Target, a YmaF family protein from Eubacteriales: MNEDIKKPCHPKQHVHEVTGSVKIAGCCEYAHNHRFATVSSEAIPCDGTHVHEVKFQTDSCNGHTHEFCGTSSPAIDVGCGKHVHLIKGCTSMDAGHKHDFIVATLIENPVCD

Starting design, an 80-residue minibinder: SREEELFIRALVNIALNVKDGKKYLEKFDSIDLSDKEKVREIVEEVDIEEEYREALLNFFENEEPEQSRGFVRTILRSVN

Structure prediction before any mutation:
């Protein structure tokens, strides 16, 4: 009965916390940016390394928000067996404009462990 | 890209391997990053390899200050 409960450990999966700001858009007094905070998907195997899907909605500024959905860079080793990822992209269009951004994730957080 | 990766690795190297390294990252977090002379002054003070020094200077000079500060804050949180 309980033999199945004591299965061998599964390969560890992980996520990354992603926080940051988008670049400034808008002219003069309307120049602004937005902030975001999210958690990535679990790791997706890719060419001997892995990537993550990242999706967020920014905070509101001047009554509007933006969205992003995209894929991270491959893992970037930062020492001590830890890694991060880069996400570079452009938000959805809202209120007549978009924002570019570049963000690094925090280090990995294991799931189910 | 390679420049962004080197920037991240440089920040991590400072935080983990340089004497009082986290204080240098805290300086980057507190100063006006559009002040190129001040940024260069701090970067030249840090005891790091030249490849990392150039990566820091190039990124800080070419990227919006708020984006650069975002990387600094993220690395400070990550190597905490």
């Amino acid at each position: 009965m309980n033999e199945d409960i004591k299965k061998p450990c599964h390969p560890k999966q992980h996520v990354h916390e992603v926080t940051g700001s988008v670049k400034i858009a808008g002219c003069c007094e309307y120049a602004h940016n937005h902030r975001f905070a999210t958690v990535s998907s679990e790791a997706i195997p890719c060419d001997g390394t892995h990537v993550h899907e990242v999706k967020f909605q920014t905070d509101s500024c001047n009554g509007h928000t933006h969205e992003f959905c995209g894929t991270s860079s491959p893992a970037i080793d930062v020492g001590c067996g830890k890694h991060v990822h880069l996400i570079k992209g452009c938000t959805s269009m809202d209120a007549g404009h978009k924002h570019d951004f570049i963000v690094a994730t925090l280090i990995e957080n294991p799931v189910c462990d | 890209s390679r420049e962004e990766e080197l920037f991240i690795r440089a920040l991590v190297n400072i935080a983990l391997n340089v004497k009082d390294g986290k204080k240098y990252l805290e300086k980057f977090d507190s100063i006006d990053l559009s002040d190129k002379e001040k940024v260069r002054e701090i970067v030249e003070e840090v005891d790091i390899e030249e490849e990392y020094r150039e990566a820091l200077l190039n990124f800080f000079e070419n990227e919006e200050p708020e984006q650069s500060r975002g990387f600094v804050r993220t690395i400070l949180r990550s190597v905490n």

The site was a largely hydrophobic stretch of target strands and adjoining loops. From binder helix 1, E4, E5, I8, R9 and V12 covered the area around target I76, V78 and L86. From helix 5, Q67, F71, T74, R77 and S78 ran along target I102 to I107, while binder loop residues E63 and E64 met target K23. All structures here were modelled, and every binding outcome is a prediction from those models rather than a measurement.

## Mutant 1: E5N and E64L

With E5N and E64L together, computed binding went down sharply. Binder E5 had rested against target I76, while E64 had lain against target K23 and I24 and hydrogen-bonded to the I24 backbone. The mutant could not be placed reliably on the target, and the blame cannot be divided between its changes. The starting design remained the running best.

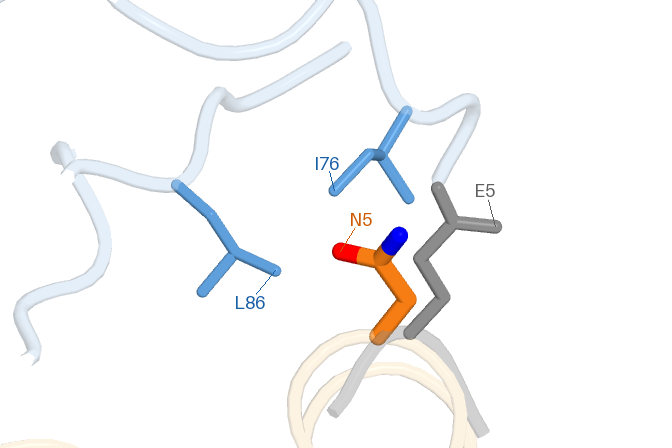
E5N near target I76 and L86, with the mutant laid onto the earlier pose; the old side chain is gray, the new one orange and target residues blue. The close-ups each come from a single predicted structure, whose polar contacts are dashed; a bond that most other predictions lack is treated as absent in the text.

## Mutant 2: V12L

V12L, in helix 1, gave a large predicted loss. Leucine touched target V78 just as valine had, but binder I8 lost contact with target A104. The longer side chain may have nudged the helix out of a snug fit.

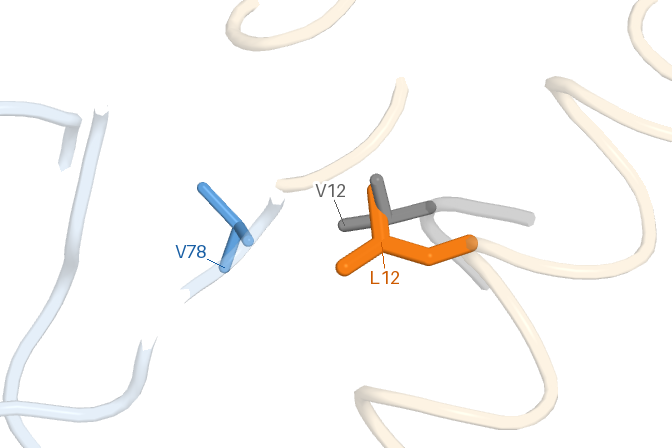
V12L beside target V78.

## Mutant 3: E5K and E63G

The pair E5K and E63G was far inferior by the score. It reversed the charge next to target I76 and removed the binder carboxylate that had formed a salt bridge with target K23. No dependable pose emerged, and either change could have been responsible.

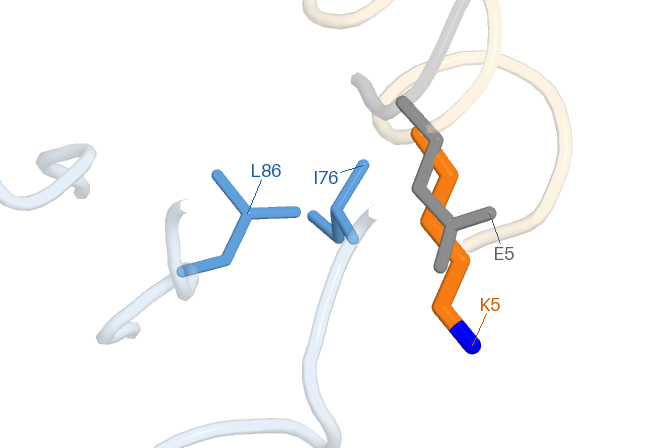
E5K with target I76 and L86.

## Mutant 4: E63D

Predicted affinity was much lower with E63D. Aspartate kept the charge but, being a methylene shorter, apparently could not reach target K23, and it found no other lasting partner. Binder Q67 gained contact with target I102, while binder I8 and T74 lost theirs with target A104 and L106, respectively, so the cost may have gone beyond the salt bridge.

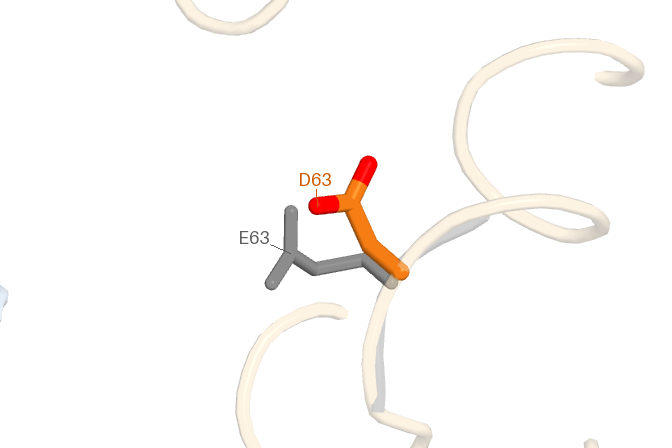
E63D, with the old binder laid onto the new pose and no target residue close enough to draw.

## Mutant 5: E64N

E64N had a strongly negative predicted effect. Glutamate had fitted against target K23 and I24 and bonded to the I24 backbone, whereas asparagine held on to nothing. An amide can also hydrogen-bond, so this loop position probably depended on glutamate's reach, its charge or both.

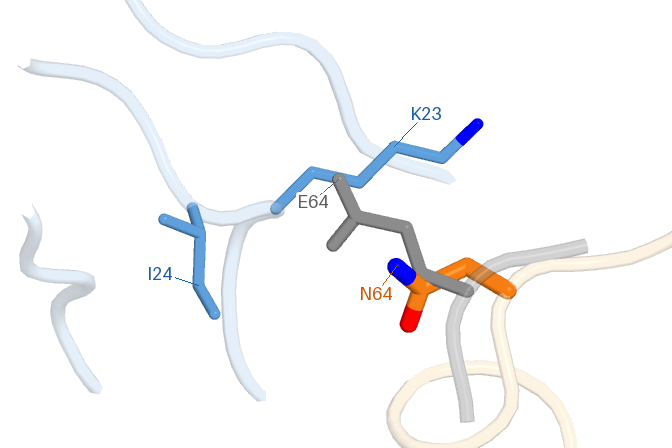
E64N alongside target K23 and I24.

## Mutant 6: E4M

E4M left computed binding about level. Methionine kept the contact with target L86 and traded the salt bridge to target K88 for a nonpolar contact with target I102. Elsewhere, binder R9 and L16 picked up target V78 and C80, but I8 slipped off target A104, and both the E63 salt bridge and the E64 contact with target K23 disappeared. Gains and losses seemingly cancelled, and the change was not kept.

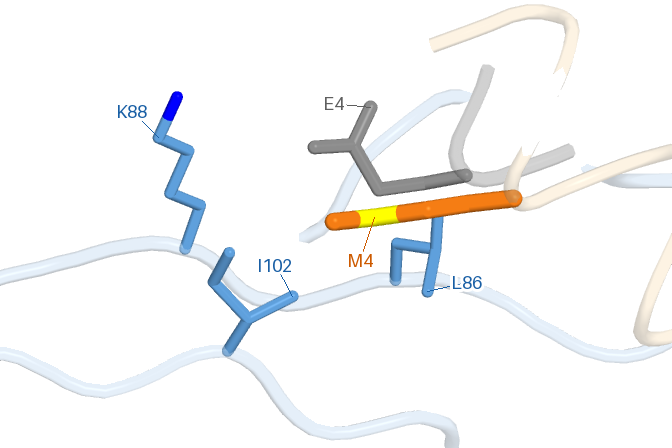
E4M among target L86, K88 and I102.

## Mutant 7: E5R

Computed binding fell steeply with E5R. Where glutamate had leaned on target I76, arginine left the complex without a trustworthy pose. This showed that a change at binder position 5 alone could do the damage. Asparagine, lysine and arginine all removed the negative charge, which suggests that it mattered, although no salt bridge was seen there.

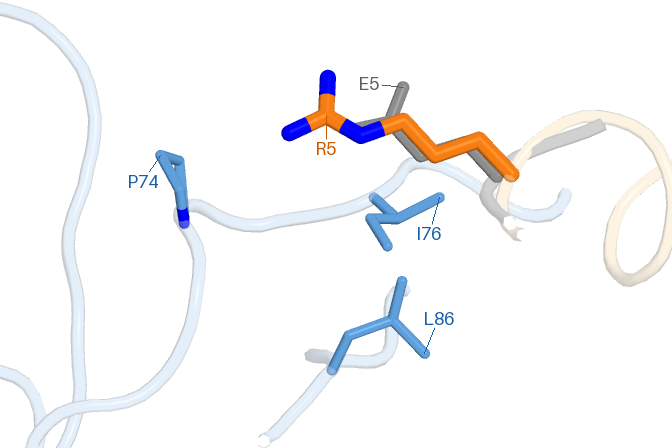
E5R near target P74, I76 and L86.

## Mutant 8: I8H

The I8H mutant had far lower predicted affinity. Isoleucine had nestled among target V84, L86 and A104, and with histidine no convincing arrangement was found. A polar ring is likely a poor match for such a greasy patch, where burial costs it hydrogen bonds to water.

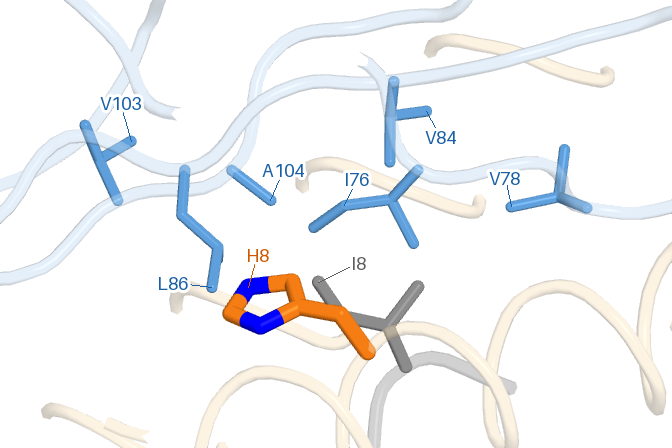
I8H with target I76, V78, V84, L86, V103 and A104.

## Mutant 9: T74N

T74N, in helix 5, brought a predicted gain and became the running best. Threonine had simply sat against target A104 and L106. Asparagine kept the L106 contact and hydrogen-bonded to the backbone of target T19 and A104, as well as to the T19 side chain. Its amide both donates and accepts hydrogen bonds, which plausibly suited the exposed backbone of these strands.

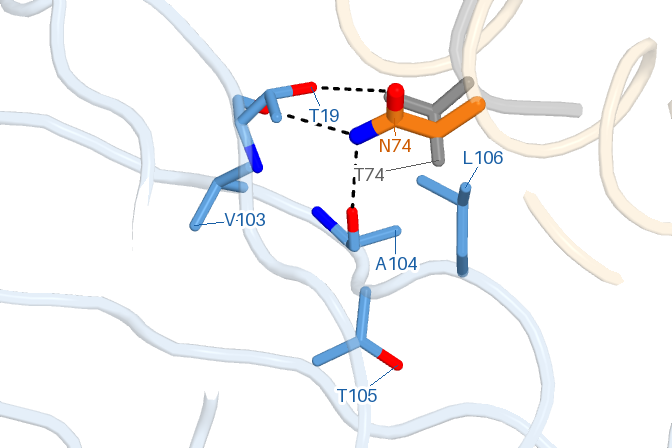
T74N with target T19 and V103 through L106.

## Mutant 10: N13S

Adding N13S to the T74N design sent computed binding far down. Neither side chain made a lasting target contact from this helix 1 position. Binder E64 lost its packing against target I24 and Q67 gained some against target I102, but the contacts do not clearly explain so large a drop.

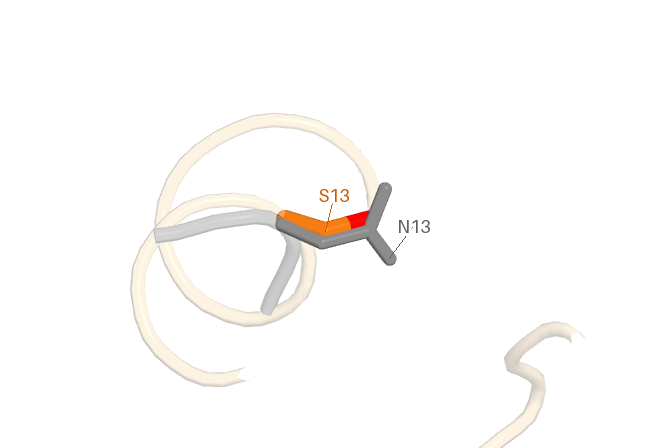
N13S, with no target residue near enough to be shown.

## Mutant 11: E64D and S78A

Combining E64D with S78A produced a large predicted loss. The first change shortened the acid that had reached target K23 and I24. The second removed the hydroxyl from a serine that, in the running best, touched target I107 and bonded to its backbone. The mutant's placement was too uncertain to read contacts from, and neither change was isolated.

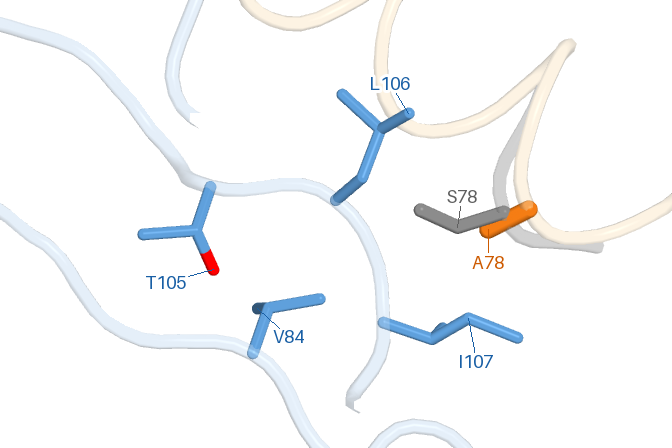
S78A near target V84, T105, L106 and I107, with the mutant laid onto the earlier pose.

## Mutant 12: E61R and F71M

E61R with F71M was superior by the score, and both joined T74N in the running best. Binder position 61, in helix 4, had no stable target contact before or after. Methionine at 71 met the same target residues as phenylalanine: L86, I102, V103 and A104.

Around them, binder E66 gained hydrogen bonds to target S21 and N33, and R9 exchanged its bond to the target D77 backbone for contact with target I76. Binder I8 lost target A104, and N74 lost its bond to the target T19 side chain. A flexible methionine may have let the helix settle differently, but the credit belongs to the pair.

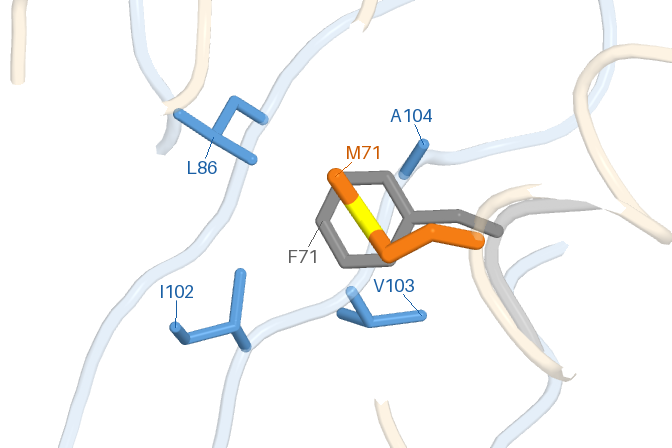
F71M against target L86, I102, V103 and A104.

## Mutant 13: N74Q

The predicted effect of N74Q was strongly negative. Glutamine still bonded to the target A104 backbone and touched target A104, T105 and L106, but the bond to the target T19 backbone was gone. Binder E64 also lost packing against target I24, while Q67 gained it against target I102. Since both threonine and glutamine fared worse than asparagine, the position seemed to need an amide at just that length.

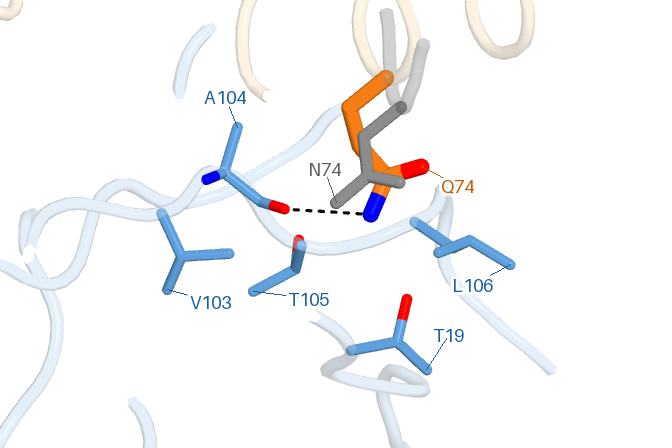
N74Q with target T19 and V103 through L106.

## Mutant 14: V79R

V79R, late in helix 5, lowered predicted affinity substantially. Valine had only grazed target V78, whereas arginine hydrogen-bonded to its backbone. Binder E64 again lost its packing against target I24. The new bond may not have repaid the cost of fitting a long, charged side chain there.

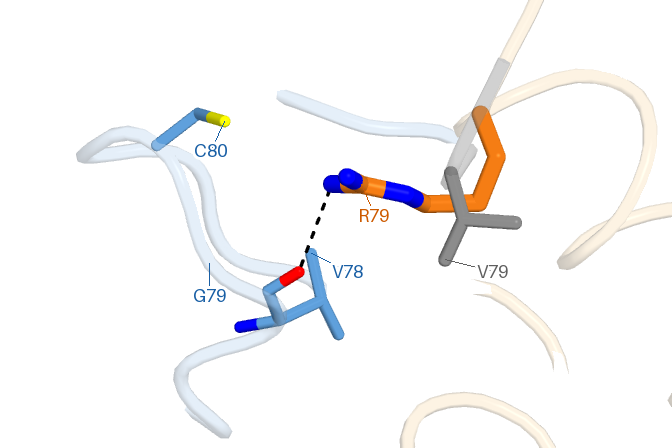
V79R beside target V78, G79 and C80.

## Mutant 15: R2S

Computed binding went up with R2S, which was carried into the running best. Arginine, near the binder's N-terminus, had made no persistent target contact, and serine merely brushed target L86. That explains little, although shedding bulk or positive charge may have eased the approach of helix 1.

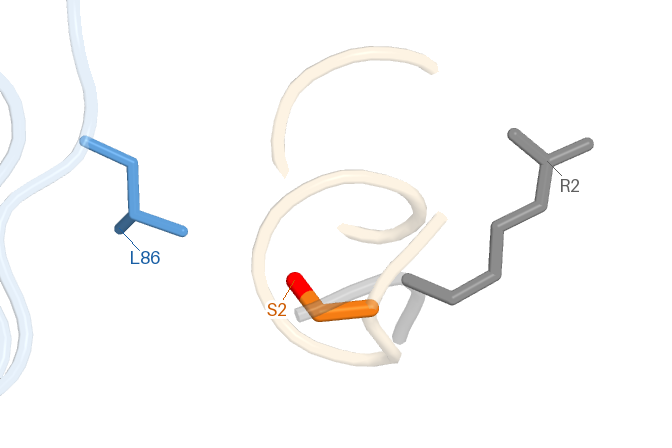
R2S near target L86.

## Mutant 16: Q67G

By the score, Q67G was far inferior. Glutamine had bridged the backbones of target S21 and I102 while lying against target K23. Glycine did none of this, and binder F59 and E63 lost contact with target I102 as well. The change probably removed an anchor, and glycine may also have loosened helix 5.

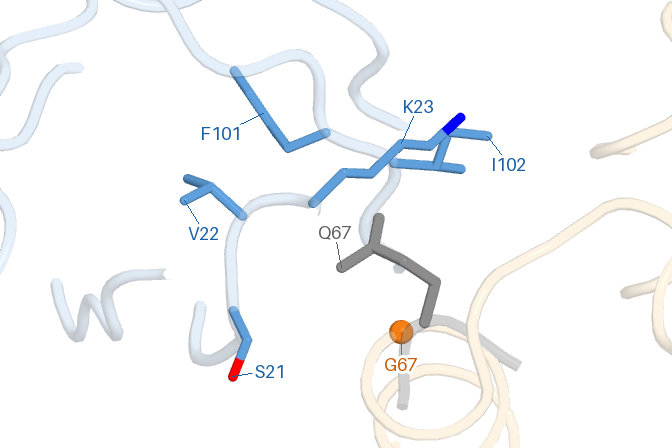
Q67G with target S21, V22, K23, F101 and I102.

## Mutant 17: E66K

Predicted affinity was essentially unchanged by E66K, so the running best stood. Lysine stayed against target S21 but gave up the hydrogen bonds to target S21 and N33, and it put a positive charge near target R35. Those bonds apparently contributed little, or something unseen offset their loss.

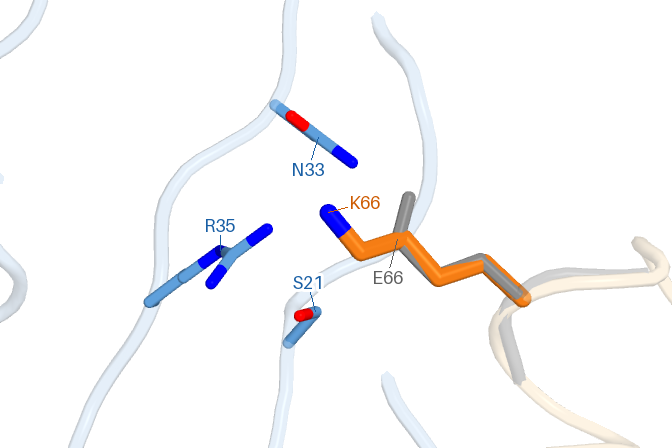
E66K with target S21, N33 and R35.

## The overall best design

The best design was mutant 15, carrying R2S, E61R, F71M and T74N: SSEEELFIRALVNIALNVKDGKKYLEKFDSIDLSDKEKVREIVEEVDIEEEYREALLNFFRNEEPEQSRGMVRNILRSVN

Its predicted affinity was far higher than that of the starting design, and its interface was modelled with confidence.

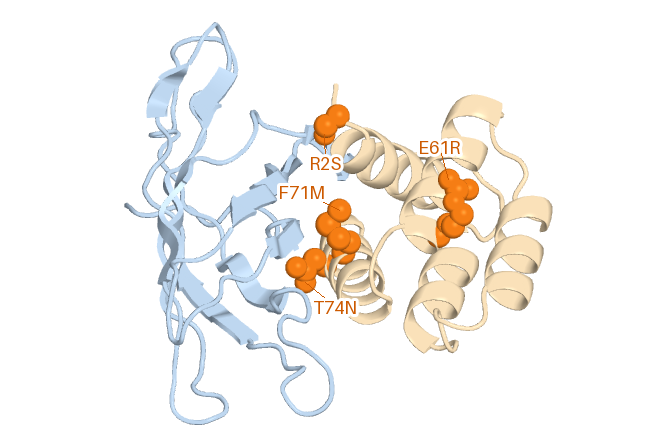
The whole final complex, with the target pale blue, the binder pale orange and side chains that differ from the start as orange spheres.

For this target, the predictions favor a closely fitted hydrophobic centre: binder I8 against target I76 and L86, a compact V12 against target V78, and a nonpolar residue at 71 (methionine in the best design) over target L86 and I102 to A104. Around it, they favor polar side chains of the length needed to bond to the target's backbone, with binder E64 reaching target I24, Q67 reaching target S21 and I102, and N74 reaching target T19 and A104. They also favor keeping glutamate at binder positions 5 and 63, and serine over arginine at 2, while positions 4 and 66 each tolerated the one replacement tried.

The models argue against a positive charge at binder position 5, a polar ring at 8, extra bulk at 12 or 79, serine at 13, and shortening or lengthening the side chains that grip the target's backbone.